Client: A tryptophan sits among the aromatic side chains on the strands of my target, Lin-28 homolog B. How does a 93-residue minibinder fit around it?

The target sequence: VLILSTAFFYVVCTCDEEPFEPILAGSGYCKWFNVRMGFGFISMTSSEGKPVDPPLDVFVHQSKLVMEGFRSLREGEQVEFTFKRSSKGLESLRVTGPGGGPCSGSDRRPKGKAPPLKHHFKGIIDHH

The starting binder: SSISKFLLLQIIYEILRKLAKKESHEEIAREMKKEYGVDVELEREGDEMTITIRWDGDTFTIEFEIDDDFDEDDADFLFEPAVEFIFYFEDEQ

Here is the predicted structure of the unmutated complex.
């Protein structure tokens, strides 16, 4: 479940049976992790014991990281995880370090608010 | 085919980080094409940066203010409103 993410799909497990995507096991490394937003991507190099080439990117939210303290990943850190397919792409459900141990995490921490440098953001999407 | 929101988030963040690392616009565009198969244009006019991402005839354009000290902390900070826009753009269509 992606806590507090207004834009991400989340799965609310109700008490009974509902259609679901299978939960798969994978491994790879942290591609990047934004400590301010609390999410990033894993580059999956193995799925269900089989190599994945080229690697596939798997979304990871800090709430899925198994570790003590501030939940984050360090760029390049090796991870093992479960994941599923969702409408937004592949997303992790539980992420550990190698052998099921805790994730290492990043030394970076979210900074306090900086003076406004960029306050004119505009976005447009065109469907042709 | 339509681009997934996770993929679009990743493309945007990687471009912002590469800009913070002072990669040239041409290098960024080449790398995004190689890794994700998308066409990227970066245009800067003074303090205004425009990034256009194209795939399968669709486009996504963002504009923001940038200065010469743009660094990774700035990239992280700017990413926040980009995420909000991506996940709410359906309501603006």
């Amino acid at each position: 479940v992606l806590i507090l993410s207004t834009a991400f799909f989340y799965v609310v497990c109700t008490c009974d049976e509902e259609p679901f995507e299978p939960i798969l096991a994978g491994s790879g490394y942290c591609k990047w992790f934004n400590v301010r937003m609390g999410f990033g991507f894993i580059s999956m190099t193995s799925s269900e014991g089989k190599p994945v080439d080229p690697p596939l990117d798997v979304f990871v939210h800090q709430s899925k990281l198994v570790m003590e303290g501030f939940r984050s990943l360090r760029e390049g850190e090796q991870v093992e995880f479960t994941f599923k397919r969702s409408s937004k792409g592949l997303e992790s459900l539980r992420v550990t370090g190698p052998g099921g141990g805790p994730c290492s995490g990043s030394d970076r921490r979210p900074k306090g608010k900086a003076p406004p440098l960029k306050h004119h953001f505009k976005g447009i999407i065109d469907h042709h | 085919s339509s681009i997934s929101k996770f993929l679009l988030l990743q493309i945007i963040y990687e471009i912002l980080r590469k800009l913070a690392k002072k990669e040239s616009h041409e290098e960024i565009a080449r790398e995004m094409k190689k890794e994700y198969g998308v066409d990227v244009e970066l245009e800067r006019e003074g303090d205004e940066m425009t990034i256009t991402i194209r795939w399968d005839g669709d486009t996504f354009t963002i504009e923001f203010e940038i200065d010469d000290d743009f660094d990774e902390d700035d990239a992280d900070f700017l990413f926040e409103p980009a995420v909000e826009f991506i996940f709410y753009f359906e309501d603006e269509q």

Consultant: That is W32, and every structure and outcome I describe around it is computed, not measured. The binder's first helix lies against the target's W32, F39, F41 and F59. Its third strand pairs with the target's backbone from K122 to D126, and its third helix reaches the loop holding the target's R36 and M37. Each candidate is compared with the template, the best design so far.

Client: What does L9Q+D73L+A82G do to the binder?

Consultant: The predicted effect is strongly negative, and no reliable pose emerges. In the template, L9 touches the target's F39, A82 touches its F121, and D73 forms salt bridges with its R108 and K111. Losing greasy surface and a charge together may be too much.

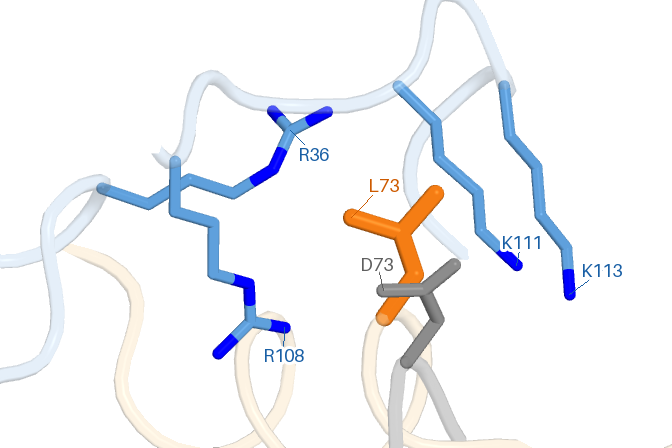
Binder mutation D73L near the target's R36, R108, K111 and K113, with the old side chain gray, the new one orange and target residues blue. These views use one predicted model apiece and draw its polar contacts as dashes; the text counts only contacts that most of the models share.

Client: And L9F+E65D?

Consultant: It ranks about level, so the template stays. Phenylalanine meets the target's F39 as leucine does, suggesting room for a larger hydrophobic group. The shorter D65 stays beside the target's H120, hydrogen bonding to its backbone.

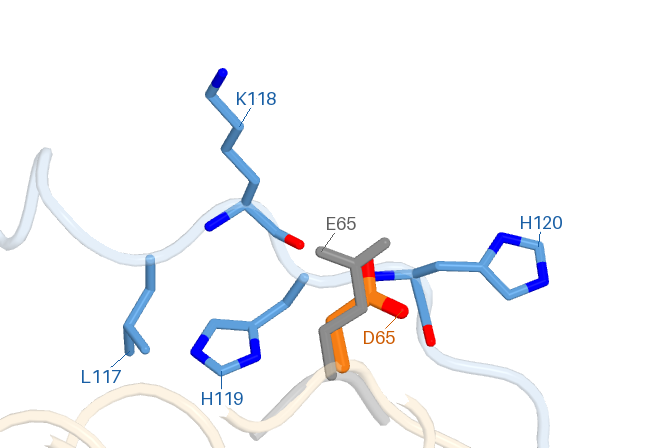
Binder mutation E65D beside the target's K118, H119 and H120.

Client: How about Y36W+V83I+Y88W?

Consultant: Computed binding goes down, with no trustworthy pose. The template's Y36 hydrogen bonds to the target's K31, V83 nestles against the target's M37 and F39, and Y88 has no steady partner. Each replacement is bulkier, so crowding is possible, though I cannot say where.

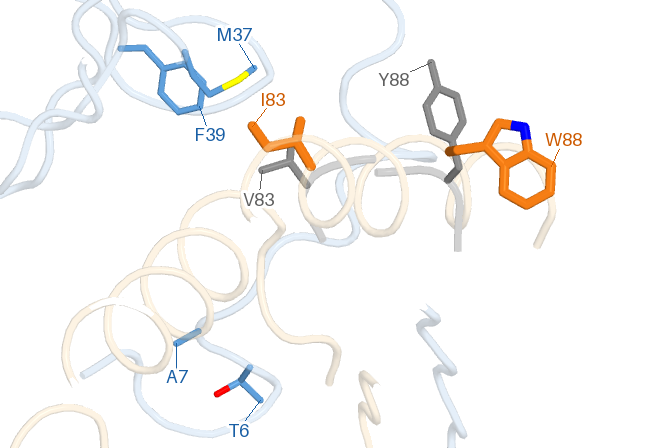
Binder mutations V83I and Y88W with the target's T6, A7, M37 and F39.

Client: What comes of R17Q+E35Y?

Consultant: It ranks far better and becomes the template. The binder gives up salt bridges from R17 to the target's E75 and from E35 to its K31, and neither replacement finds a steady partner. Elsewhere, the binder's K5 and the backbone of its F6 engage the target's K88. Perhaps the first helix seats better without those charge pairs, but the contacts do not fully explain the gain.

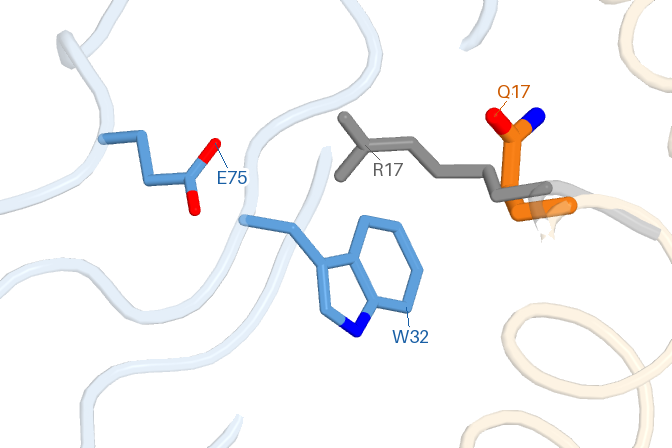
Binder mutation R17Q near the target's W32 and E75.

Client: From there, Y13F+E63R+F85W?

Consultant: This is expected to hurt. F13 still touches the target's W32, and R63 keeps the backbone pairing with its K122. W85, however, loses the contact F85 has with the target's I124. The larger ring may fit this strand less well, although the other mutations could contribute.

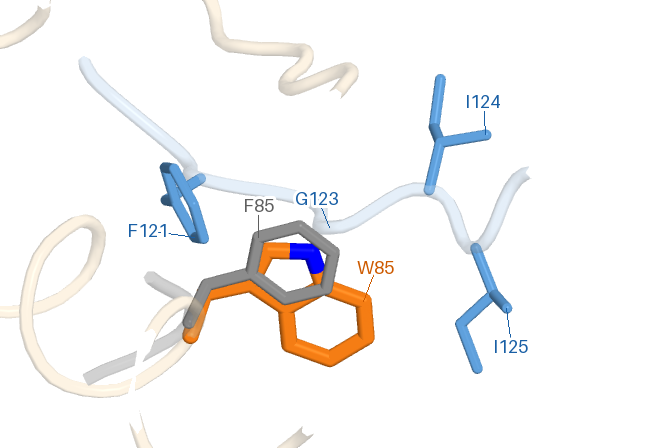
Binder mutation F85W against the target's F121, G123, I124 and I125.

Client: What about L8M+Q10N+K22G?

Consultant: The predicted effect is positive, and all three join the template. N10 keeps the glutamine's hydrogen bonds to the target's W32 and D57 and still touches its F41, while no longer pressing against K31 and W32. A shorter amide may fit more comfortably here. Binder positions 8 and 22 have no steady target contact before or after, so their share is unclear.

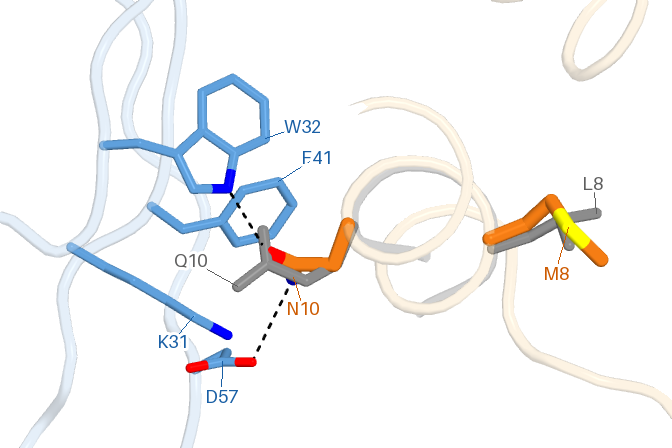
Binder mutations Q10N and L8M with the target's K31, W32, F41 and D57.

Client: How does K5A+D58V+D76F fare?

Consultant: Computed binding drops sharply. A5 still touches the target's K88, but V58 loses the aspartate's hydrogen bond to the backbone of the target's H128. F76 merely rests against the target's N34, where D76 has a hydrogen bond, and the salt bridge to the target's R36 disappears. Hydrophobic groups seem poor substitutes at these polar spots.

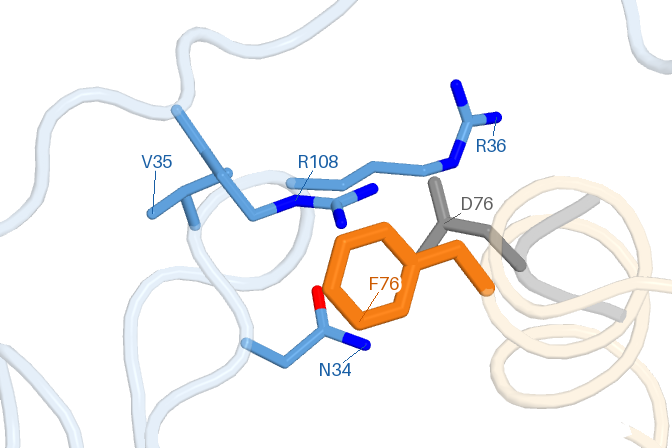
Binder mutation D76F near the target's N34, R36 and R108.

Client: And E65D+F77Y?

Consultant: The predicted effect is neutral, and neither is kept. D65 remains beside the target's H120. Y77 extends the phenylalanine's contact with the target's P115 to R36 and A114, but touching more of these loops brings no net gain.

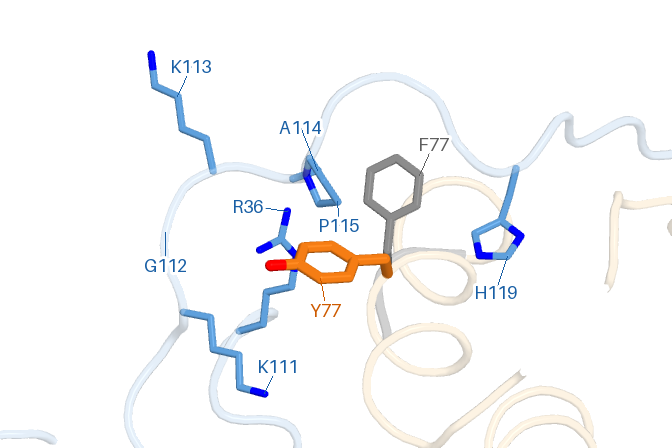
Binder mutation F77Y among the target's R36, A114 and P115.

Client: What happens with E65K+F87L?

Consultant: Computed binding holds about steady, as does the template. K65 still lies against the target's H120 and also reaches its K118, so position 65 seems to tolerate either charge. L87 loses the phenylalanine's contact with the target's K88, apparently a dispensable one.

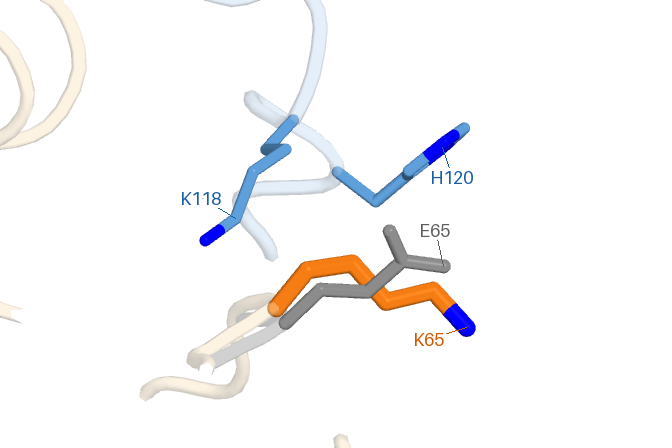
Binder mutation E65K by the target's K118 and H120, with the old binder laid onto the new pose.

Client: Suppose I take F6M+L9S+D73N?

Consultant: That ranks far worse. The binder's F6 fills a pocket formed by the target's F41, F59 and K88 through E91, whereas M6 reaches only F59. S9 keeps the target's F39 but loses F41, and neutral N73 forfeits the salt bridge to its K111. The vacated pocket is a plausible cause, though not an isolated one.

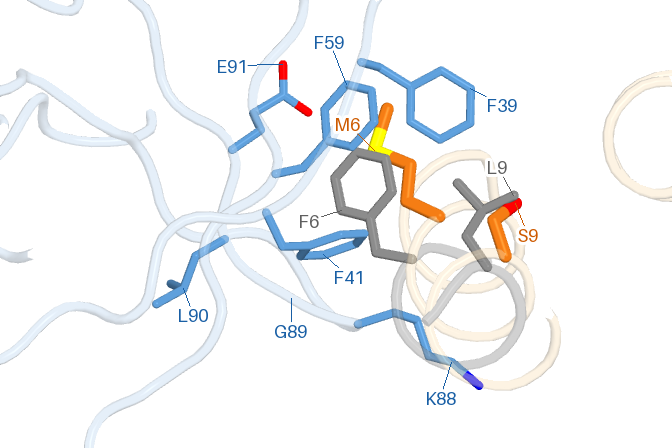
Binder mutations F6M and L9S with the target's F39, F41, F59 and K88 through E91.

Client: What of D58N+E63P+V83T?

Consultant: It is expected to hurt badly, and the pose moves. Proline has no backbone NH to donate, which probably explains the lost strand pairing with the target's K122. N58 loses the hydrogen bond to the target's H128. Polar T83 only grazes the target's M37, where valine sits against both M37 and F39.

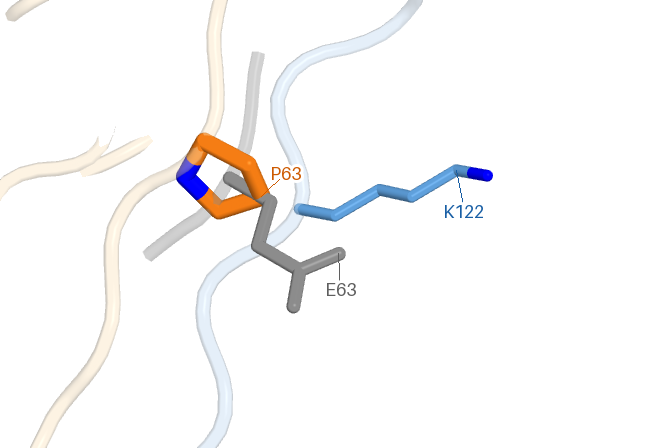
Binder mutation E63P opposite the target's K122.

Client: And Y13T+D58N?

Consultant: The predicted effect is heavily negative, leaving no dependable pose. Threonine removes the ring that lies against the target's W32, and asparagine removes the charge from a side chain that hydrogen bonds to the backbone of its H128. Either could matter.

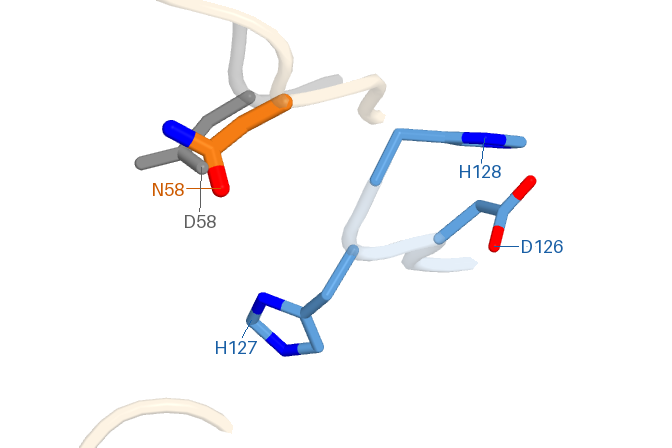
Binder mutation D58N near the target's D126, H127 and H128.

Client: Where does F64W+L78V land?

Consultant: It ranks roughly alongside the template, which stays. Either ring at binder position 64 only brushes the target's H120 and F121, while position 78 trades the target's H119 for F121. The salt bridge from the binder's E80 to the target's R36 also goes, without evident cost.

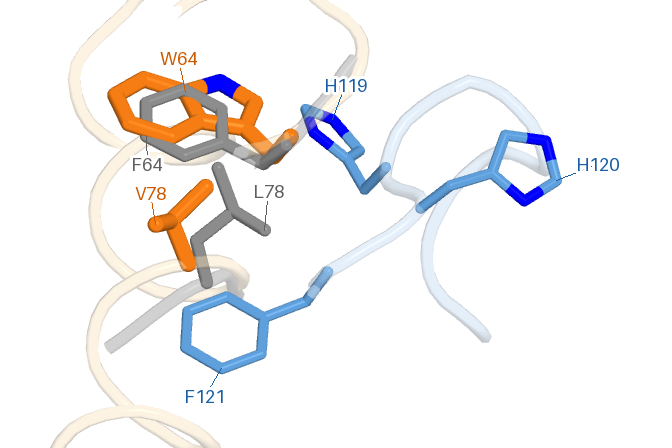
Binder mutations L78V and F64W near the target's H119, H120 and F121.

Client: What do you make of F6Y+E14Q+F60L?

Consultant: Computed binding goes up, making this the template. Y6 keeps the phenylalanine's pocket contacts and adds a hydrogen bond to the target's E91, a natural partner for a hydroxyl. Q14 gives up the salt bridge to the target's K31, and L60 still touches its I125. The binder's Y36 also gains a hydrogen bond to the target's D57. The hydroxyl at position 6 is an appealing explanation, but the three mutations share the credit.

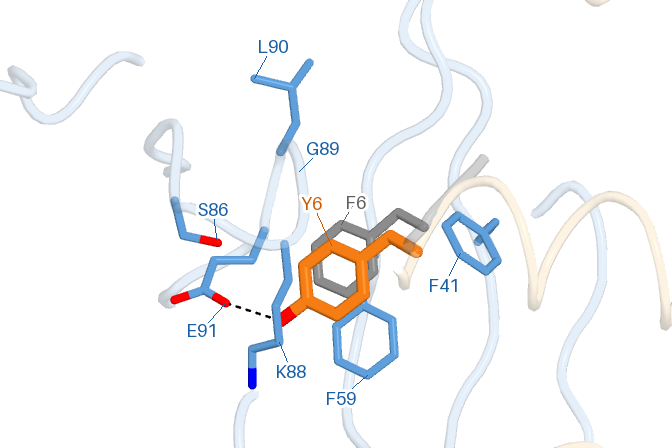
Binder mutation F6Y among the target's F41, F59, K88 and E91.

Client: On that template, D73Y+D76T+F85V?

Consultant: It ranks much worse. Both acids lose their salt bridges, from position 73 to the target's K111 and from 76 to its R36. V85 touches only the target's G123, whereas phenylalanine also spans F121, I124 and I125. Lost charge pairing and lost coverage probably add up.

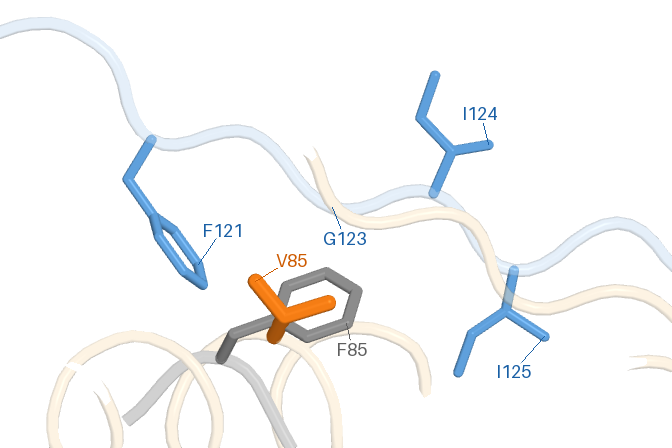
Binder mutation F85V with the target's F121, G123, I124 and I125.

Client: How about L9M+D58N+T61F?

Consultant: Computed binding falls a long way. M9 keeps the target's F39 and adds F59, and F61 preserves the backbone pairing with its I124. N58 hydrogen bonds to the target's H127 instead of H128, and the binder's D76 loses its salt bridge to the target's R36. D58N recurs in poor candidates, which makes it a suspect, though it never appears alone.

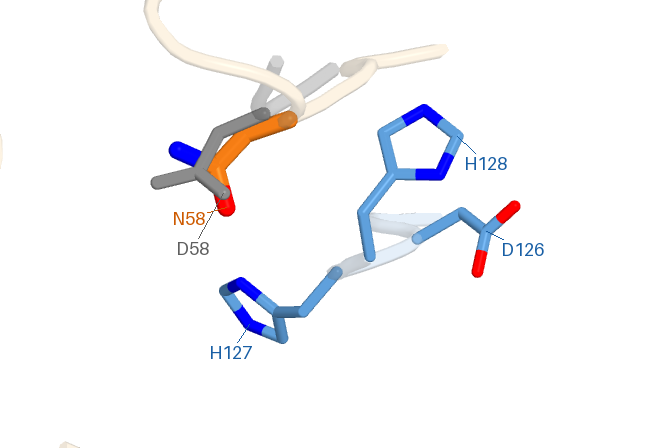
Binder mutation D58N beside the target's D126, H127 and H128.

Client: And Y6F+Y36F+D76S?

Consultant: The predicted effect is negative and large. Removing the tyrosine hydroxyls costs hydrogen bonds from position 6 to the target's E91 and from 36 to its K31 and D57. S76 still bonds to the target's N34 but cannot form a salt bridge with its R36. Since F6 serves in earlier templates, I doubt it explains the whole drop.

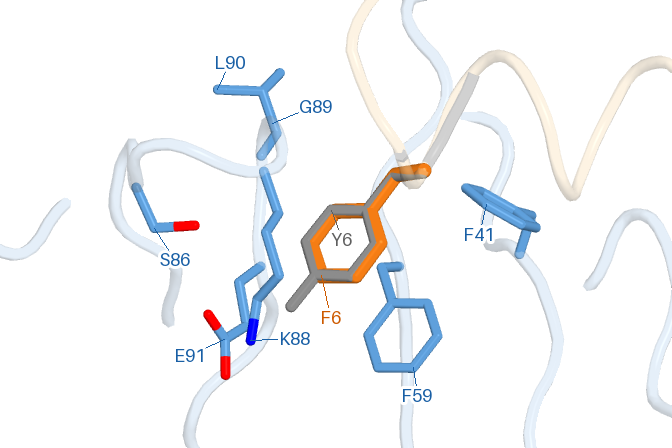
Binder mutation Y6F by the target's F41, F59, K88 and E91.

Client: What does S4N+D76F do?

Consultant: It is expected to hurt greatly. N4 loses the serine's hydrogen bond to the backbone of the target's K88. F76 touches the target's N34 and R36, but without the aspartate's hydrogen bond or salt bridge. Every candidate replacing D76 ranks far worse, which suggests its charge matters, although other mutations always accompany it.

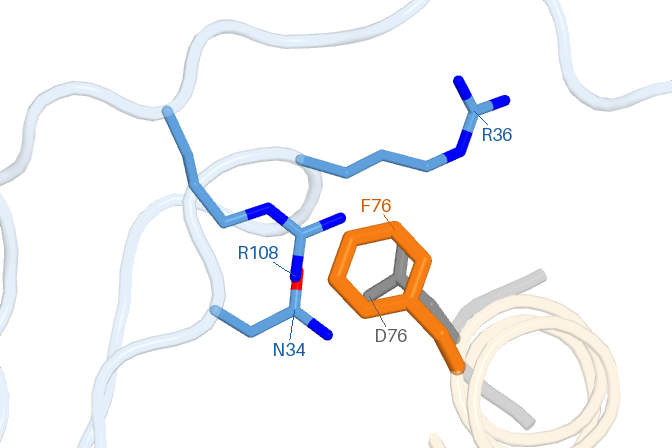
Binder mutation D76F with the target's N34, R36 and R108.

Client: Which design is best overall?

Consultant: The current template, carrying F6Y+L8M+Q10N+E14Q+R17Q+K22G+E35Y+F60L. It ranks far better than the start, and its interface is predicted with confidence.

Its sequence: SSISKYLMLNIIYQILQKLAKGESHEEIAREMKKYYGVDVELEREGDEMTITIRWDGDTLTIEFEIDDDFDEDDADFLFEPAVEFIFYFEDEQ

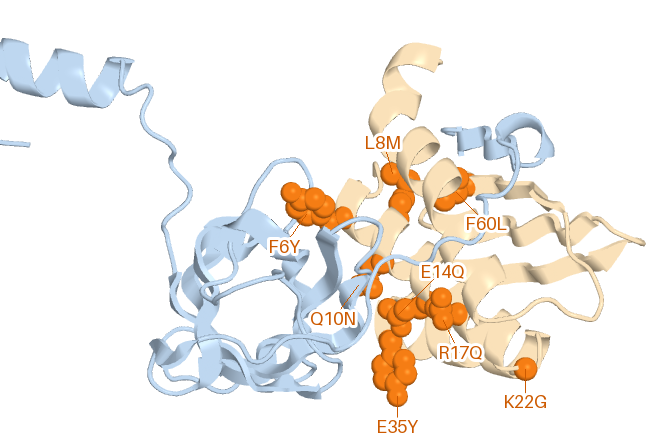
The whole final complex, with the target pale blue, the binder pale orange and side chains that differ from the start as orange spheres.

Client: So what does this target want from a binder?

Consultant: On the first helix, the predictions favor an aromatic ring at position 6, preferably tyrosine, between the target's F41, F59 and E91. They favor leucine or phenylalanine at 9 against the target's F39, a short amide at 10 bonding to its W32 and D57, and tyrosine at 13 against W32. Nearby, tyrosine at 36 suits the target's K31 and D57.

They also favor an intact binder strand at 59, 61 and 63, paired with the target's K122 to D126. On the third helix, F79 and V83 cover the target's M37 and F39, while F85 spans its F121 to I125. Aspartates at 58, 73 and 76 suit the target's H128 backbone, K111 and R36, respectively. Binder positions 64, 65, 77, 78 and 87 look more forgiving, and the salt bridges from 14, 17 and 35 appear unnecessary.

Because the mutations come in groups, these preferences are inferences. On that evidence, the predictions favor avoiding proline in the pairing strand, smaller non-aromatic replacements for the rings at 6, 13 and 85, and neutral replacements for those three aspartates.